Target, a periplasmic heavy metal sensor from Pseudomonadota: MKPWIKKTLMGIFGASIAVGGLTACSSSNHHHRGPMSAEKMAEVRGKVVERVSSKLDLNEAQKAKLNVLADKMEAQRTAFVGKTADPRAEMQAIVAGEKFDRARAQTLLDEKTRAVQTSSPEVINALADFYDSLNPEQQHKVRELMQRRKGWMARG

Starting design, a 74-residue minibinder: GSSPLDTAFLEYSFYYALVVDDDDDDDEVFADIDRRMGEAARLYEEFRRAANNGNPDEAILLALQYMSLAFQAF

Structure prediction before any mutation:
């Protein structure tokens, strides 16, 4: 097995083990590494919107645009997941044999990137509409927050 | 280039920057977002490195891992 395949499998299995370890200790036979429930997703979205609203001191019109952005991102997630029952199993199938399954990998990559390409214009437009609704002080705050993360992500 | 992977990275980096504080977060929801997005960012950088080094098989698998994690972090 090529070293990079082992590293990639450790990432896939590592993420599953970390999430499943705590969830499995809840002793339900329904614990999966799959997507969150509709109720959990709504809870997460509510907390995200409230935190951003608080950080940027959003008014109601600005918060409405943030909710539109959240709507478009959720639609993108749905399009990305598609009809896939188990995304991890799809990736694991690529490396299930002694050779890397290039045809399966390319087909899956094409499917997923096409879903993103098709949905991204609406996400980007909603992001721009939200950002453009902010006053200069709020926009400055966004740039400061982005700069904080840029240092973290830009280090290669 | 505005590849779909670069576009996804931009979209989720914007959201992540606004949502997660630099300090450890006591709220489990935000701590989980931070953990998932931190891992997604590492995978994106590994993807870029693999693509630049001419390792297309690795790059494909990393791209798939990255997108799956990022789109489900929130």
């Amino acid at each position: 097995m090529k070293p990079w395949i082992k590293k990639t499998l450790m990432g896939i299995f590592g993420a599953s083990i970390a999430v499943g370890g705590l969830t499995a200790c809840s002793s339900s036979n329904h614990h999966h590494r799959g997507p969150m429930s509709a109720e959990k997703m709504a809870e997460v979205r509510g907390k995200v919107v409230e935190r951003v609203s608080s950080k940027l001191d959003l008014n109601e019109a600005q918060k409405a645009k943030l909710n539109v952005l959240a709507d478009k991102m959720e639609a993108q997630r749905t399009a990305f997941v598609g009809k896939t029952a188990d995304p991890r199993a799809e990736m694991q199938a690529i490396v299930a044999g002694e050779k890397f399954d290039r045809a399966r990998a390319q087909t899956l990559l094409d499917e997923k990137t096409r879903a993103v390409q098709t949905s991204s214009p609406e996400v980007i437009n909603a992001l721009a509409d939200f950002y453009d609704s902010l006053n200069p002080e709020q926009q400055h705050k966004v740039r400061e927050l982005m700069q904080r993360r840029k240092g973290w992500m830009a280090r290669g | 280039g505005s590849s779909p992977l670069d576009t996804a990275f931009l979209e989720y980096s914007f959201y992540y920057a606004l949502v997660v504080d630099d300090d450890d977060d006591d709220d489990e929801v935000f701590a989980d977002i931070d953990r998932r997005m931190g891992e997604a960012a590492r995978l994106y950088e590994e993807f870029r490195r693999a693509a630049n080094n001419g390792n297309p098989d690795e790059a494909i698998l990393l791209a798939l891992q990255y997108m799956s994690l990022a789109f489900q972090a929130f």

The site was mostly helical. Binder helix 1 lay against target residues including V48, M73, L127 and M146, and the following loop faced the target's R51, K55 and R149. Helix 2 began beside target V44 and K47, while helix 3 ran from target W4 and F100 toward F80. All structures and effects on binding here were judged from computed models, not measured.

## Mutant 1: E11→I

In helix 1, E11→I was predicted to boost binding over the starting design. The glutamate had hydrogen-bonded to target Q76 and S120 and touched V123, whereas isoleucine rested against I124 and L127. Binder Y12 took over the bond to target Q76. A nonpolar side chain probably suited this hydrophobic patch better than a charge, and the substitution was carried forward.

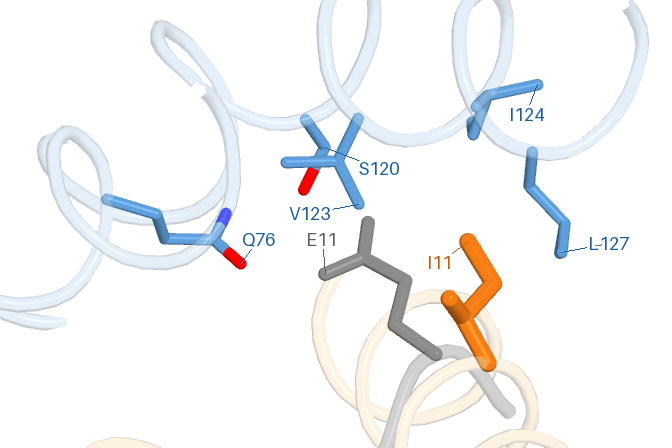
E11→I, with the old side chain gray, the new one orange, and target Q76, S120, V123, I124 and L127 blue. Throughout, dashed lines are the polar contacts of just the one model drawn; some don't hold up in repeat predictions, and the text doesn't count them.

## Mutant 2: Q72→E

Compared with the best design so far, Q72→E in helix 3 was predicted to be neutral and was not kept. Glutamine had contacted target R77 and V81, with a backbone hydrogen bond to R77. Glutamate only grazed that arginine and formed no salt bridge.

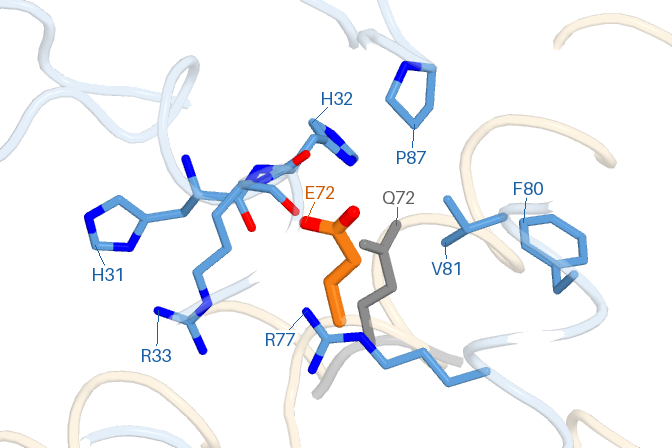
Q72→E with target H32, R77, V81 and P87.

## Mutant 3: F71→L

The helix 3 substitution F71→L was expected to enhance affinity. Phenylalanine had lain against target F80 and V116; leucine kept F80 and met Q76 as the binder shifted its pose. Binder L64 also gained contact with target K112. The smaller hydrophobic residue may have let the helices settle more comfortably. It joined E11→I in the best design so far.

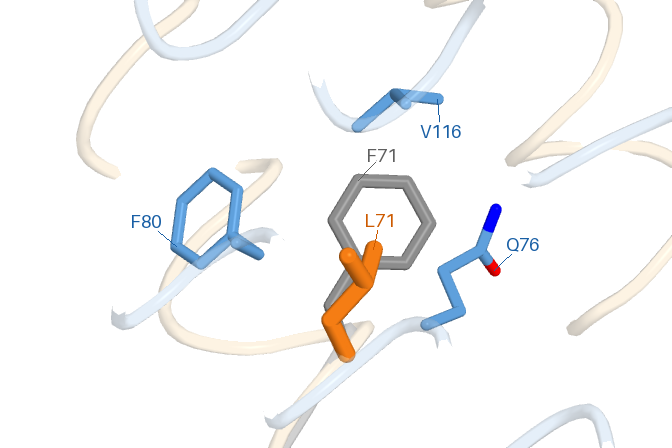
F71→L with target Q76, F80 and V116.

## Mutant 4: E45→R

Reversing a charge on helix 2 with E45→R left predicted affinity about the same, so E45 stayed. Glutamate had no stable partner, while arginine reached target G156. Backbone hydrogen bonds from the binder's loop to target R149 disappeared, possibly offsetting that gain.

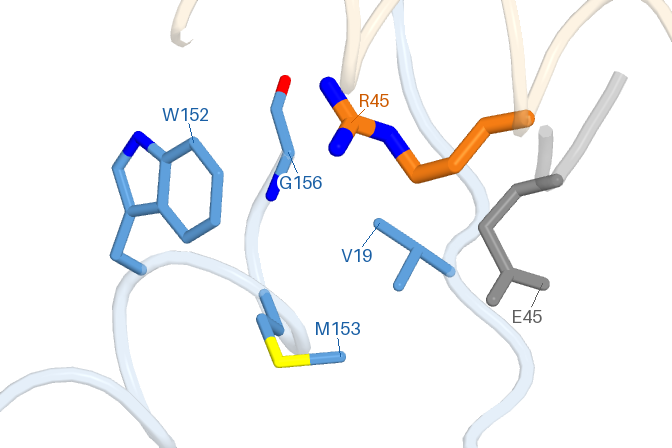
E45→R near target W152, M153 and G156.

## Mutant 5: L43→Y

L43→Y, also in helix 2, was computed to be neutral and was set aside. Leucine had made no lasting contact, and even the longer tyrosine merely brushed target K7 and G11, apparently burying too little surface to matter.

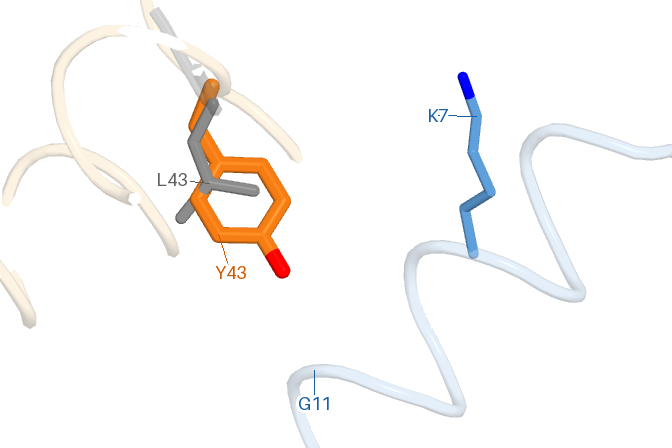
L43→Y with target K7 and G11.

## Mutant 6: A41→R

The A41→R mutant was predicted to bind about as tightly as the best design so far and was not adopted. Both side chains at this helix 2 position touched target W152, suggesting that alanine already supplied the useful contact.

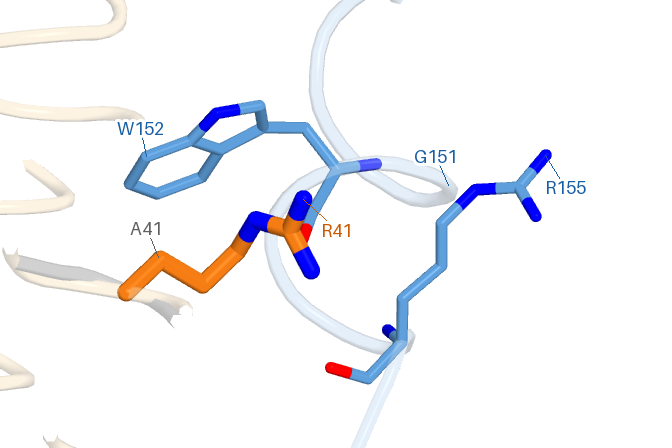
A41→R beside target G151, W152 and R155.

## Mutant 7: Q72→F

Little change in affinity was expected from Q72→F in helix 3, and glutamine remained. Phenylalanine preserved the contact with target R77 and added A18, V19, F80 and V81. However, binder Q65 and S68 lost their contacts with target M91 and F80, respectively, so packing may simply have been redistributed.

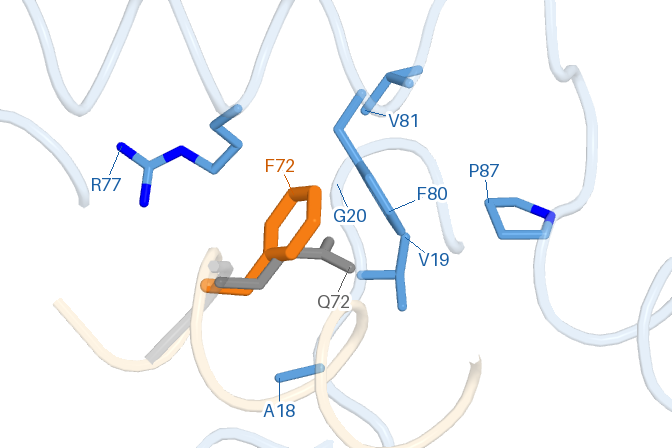
Q72→F among target A18, V19, R77, F80 and V81.

## Mutant 8: R48→K

The conservative R48→K in helix 2 was predicted to be neutral and was dropped. Neither side chain engaged the target consistently, and the positive charge was unchanged.

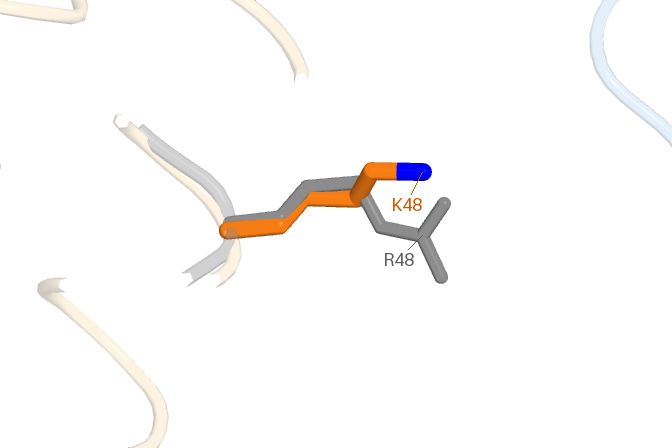
R48→K, with no target residue close enough to draw.

## Mutant 9: Y66→I

Y66→I in helix 3 made no appreciable difference to computed binding and was not retained. Neither residue had a stable target partner, and the contacts gained and lost elsewhere seemed to have little net effect.

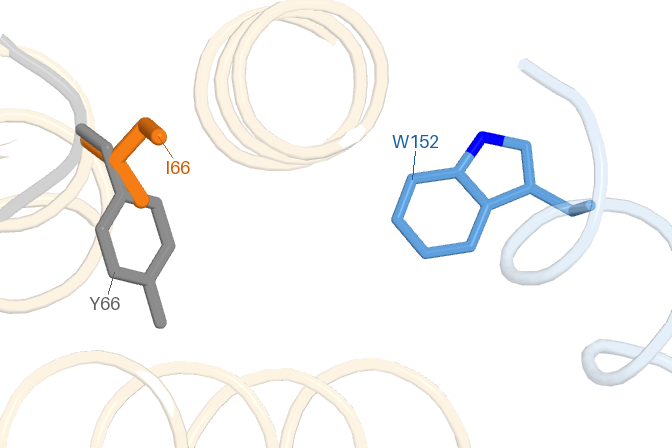
Y66→I with target W152.

## Mutant 10: V20→I

In the loop after helix 1, V20→I was predicted to leave binding much as it was, so valine stayed. Valine had touched target R149 and made a backbone hydrogen bond to it. Isoleucine made one to target K55 instead, plausibly an even trade.

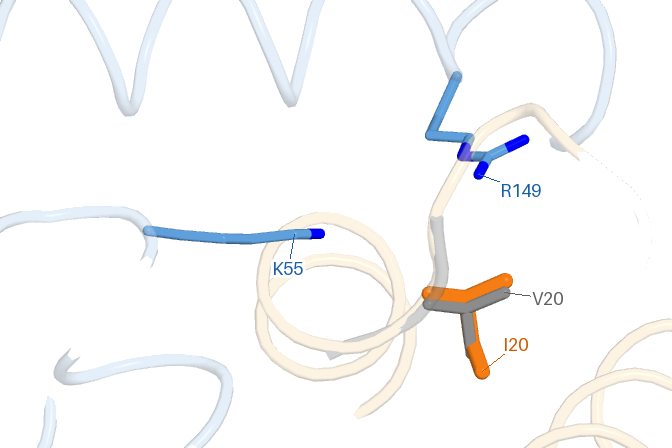
V20→I with target K55 and R149.

## Mutant 11: I60→M

The helix 3 substitution I60→M was computed to be neutral and was not carried forward. Isoleucine already covered target A105 and L109, and methionine extended to F100 and Q106 as well. The contacts did not explain why the wider reach brought no benefit.

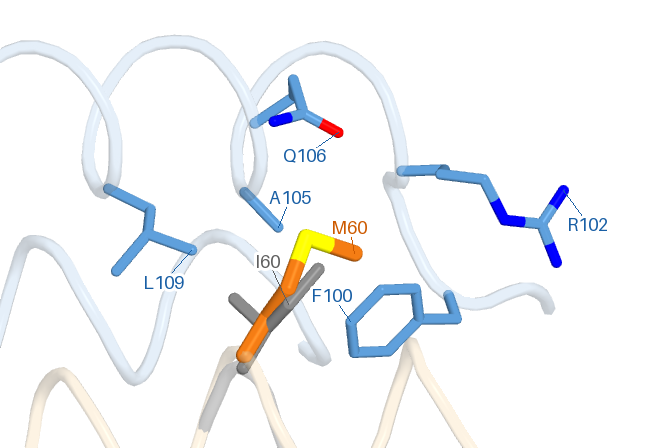
I60→M among target F100, A105, Q106 and L109.

## Mutant 12: S68→H

Affinity was expected to hold steady with S68→H in helix 3, and serine was retained. Histidine kept serine's contact with target F80 and added P87, but binder Q65 parted from target M91, perhaps cancelling the gain.

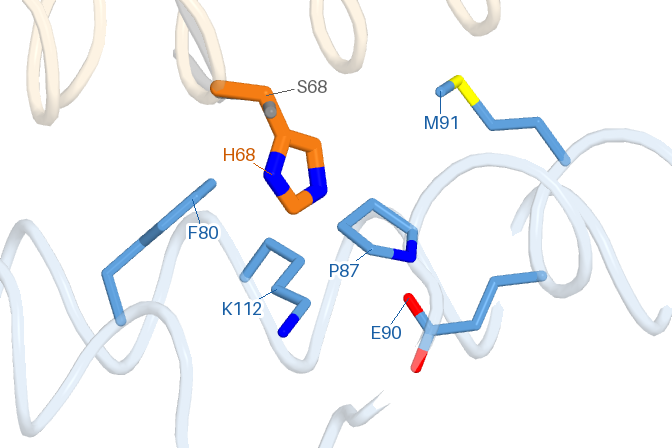
S68→H near target F80, P87 and M91.

## Mutant 13: V20→D

Adding an acid to the loop through V20→D was predicted to be neutral, and the mutant was set aside. Aspartate formed a salt bridge with target R149 and moved the backbone hydrogen bond from R149 to K55. Meanwhile, binder D21 lost its bridges to target R51 and K55, so the extra charge seemed only to rearrange the network.

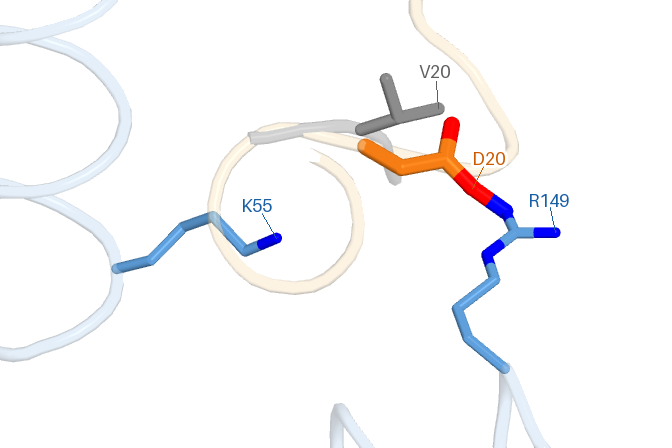
V20→D with target K55 and R149.

## Mutant 14: E46→D

Shortening a helix 2 side chain with E46→D had essentially no computed effect, so E46 remained. Glutamate had only skimmed target K7, and aspartate held no contact, suggesting there was little to lose.

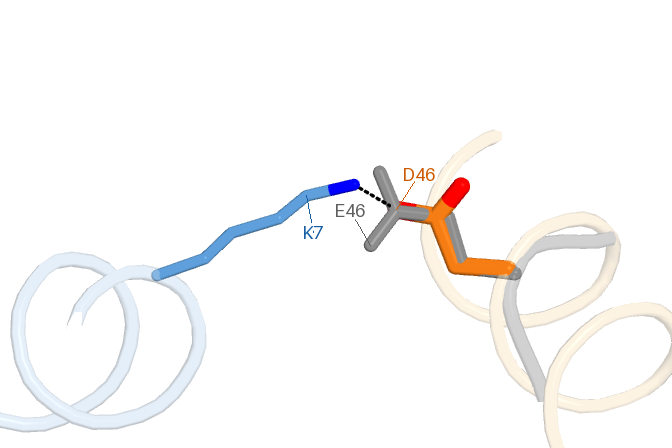
E46→D with target K7.

## Mutant 15: D57→L

D57→L, near the start of helix 3, was predicted to diminish binding and was rejected. Both residues lay against target W4, F100 and R102, but only aspartate could form the salt bridge with R102. Losing that charge pair was the likeliest cause, although contacts also changed along binder helix 1.

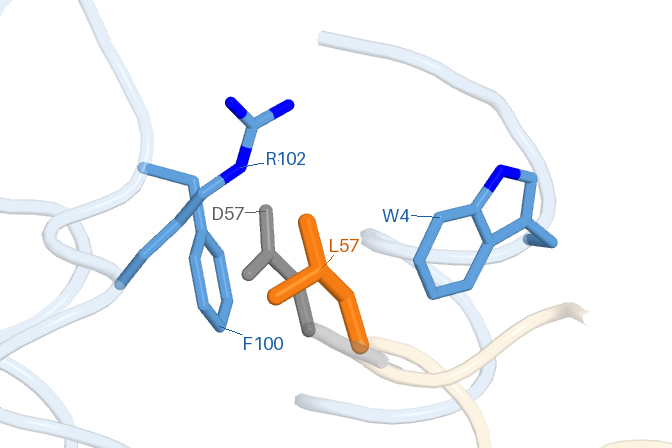
D57→L beside target W4, F100 and R102.

## Mutant 16: F9→W

With F9→W in helix 1, predicted affinity was about unchanged, and phenylalanine stayed. It had spanned target W152, M153 and A154, whereas the larger tryptophan touched only W152. The other contacts thus appeared dispensable.

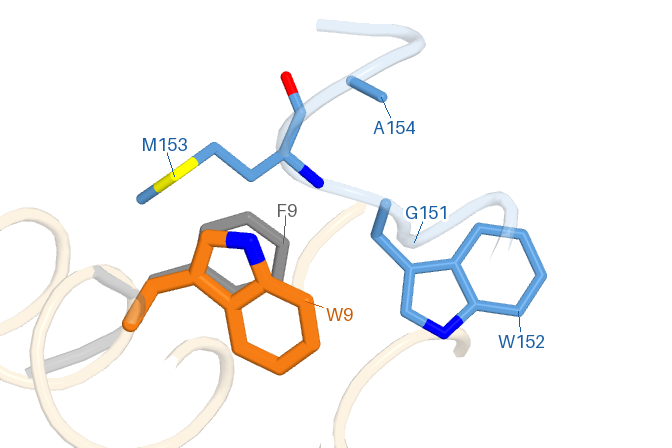
F9→W near target W152, M153 and A154.

## Mutant 17: D22→H

The loop substitution D22→H was computed to be neutral and was not kept. Salt bridges with target R148 and R149 gave way to a hydrogen bond with R149, and binder D21 lost its bridge to target R51. The loop's remaining acids may have provided enough attraction to this basic surface.

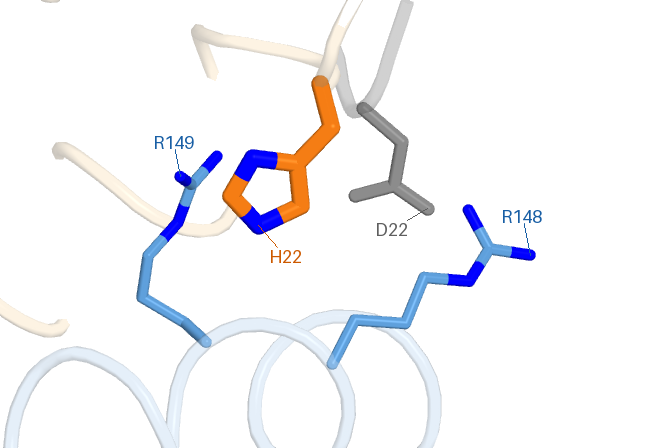
D22→H with target R148 and R149.

## Mutant 18: F30→R

The F30→R mutant, altered early in helix 2, was predicted to bind far more weakly and was discarded. Phenylalanine had nestled against target K47, V48 and R51, while arginine found no stable contact. Binder D25 also lost its salt bridge to target R51. A ring can lie along the nonpolar stems of lysine and arginine, so the substitution probably both removed that packing and introduced repulsion between positive charges.

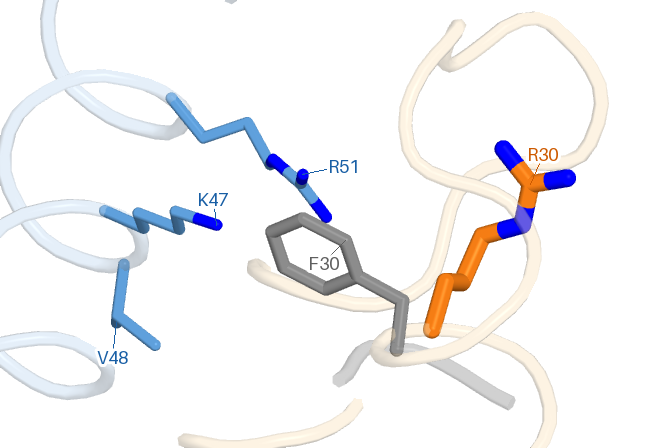
F30→R with target K47, V48 and R51.

## Mutant 19: Y16→K

Y16→K in helix 1 was predicted to be neutral and was not adopted. Tyrosine had rested on target R149 and W152; lysine gave up that packing and put a like charge near R149. The contacts did not account for this tolerance.

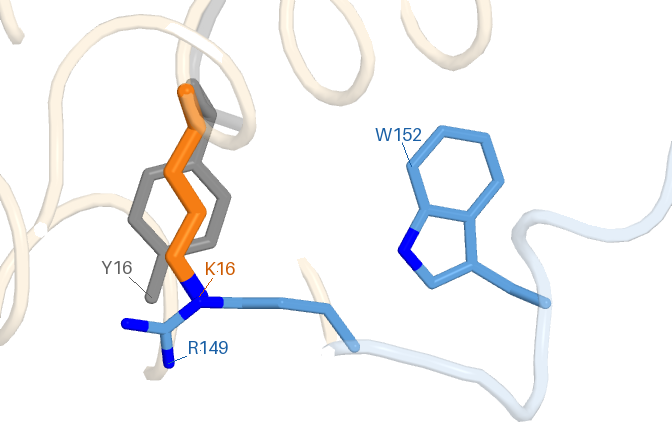
Y16→K beside target R149 and W152.

## The final design

The best design overall carried E11→I and F71→L and was predicted to bind more tightly than the start, with a confidently modelled interface.

Final sequence: GSSPLDTAFLIYSFYYALVVDDDDDDDEVFADIDRRMGEAARLYEEFRRAANNGNPDEAILLALQYMSLALQAF

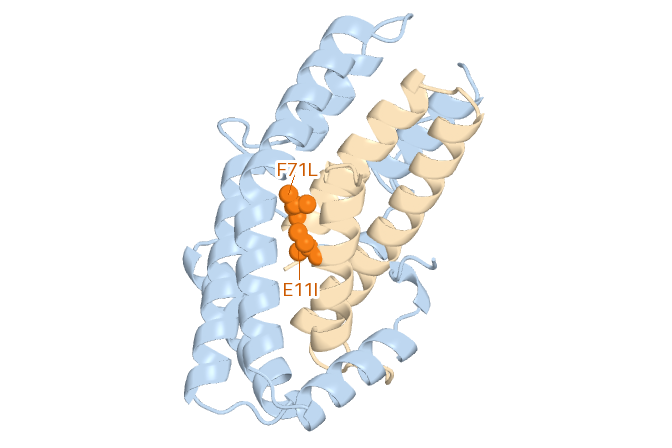
The final complex, with the target pale blue, the binder pale orange, and the side chains from E11→I and F71→L as orange spheres.

## What the target wanted from a binder

The predictions favored hydrophobic helix faces bordered by acidic residues. On the binder, they preferred isoleucine to glutamate at position 11, facing target V123 and I124, and leucine to phenylalanine at position 71, beside target Q76 and F80. They also favored keeping the binder's aromatic F30 against target K47, V48 and R51, and its acidic D57 paired with target R102.

Binder F14, Y15, L18, L61 and L64 supplied further packing, while its D21, D25 and D27 paired with basic target residues, although none of these positions was varied.

The changes to avoid were a positive charge in place of the ring at binder position 30 and, less severely, a nonpolar replacement for the acid at 57. Extra reach at binder positions 41, 60, 68 or 72, or another acid at 20, brought no predicted advantage.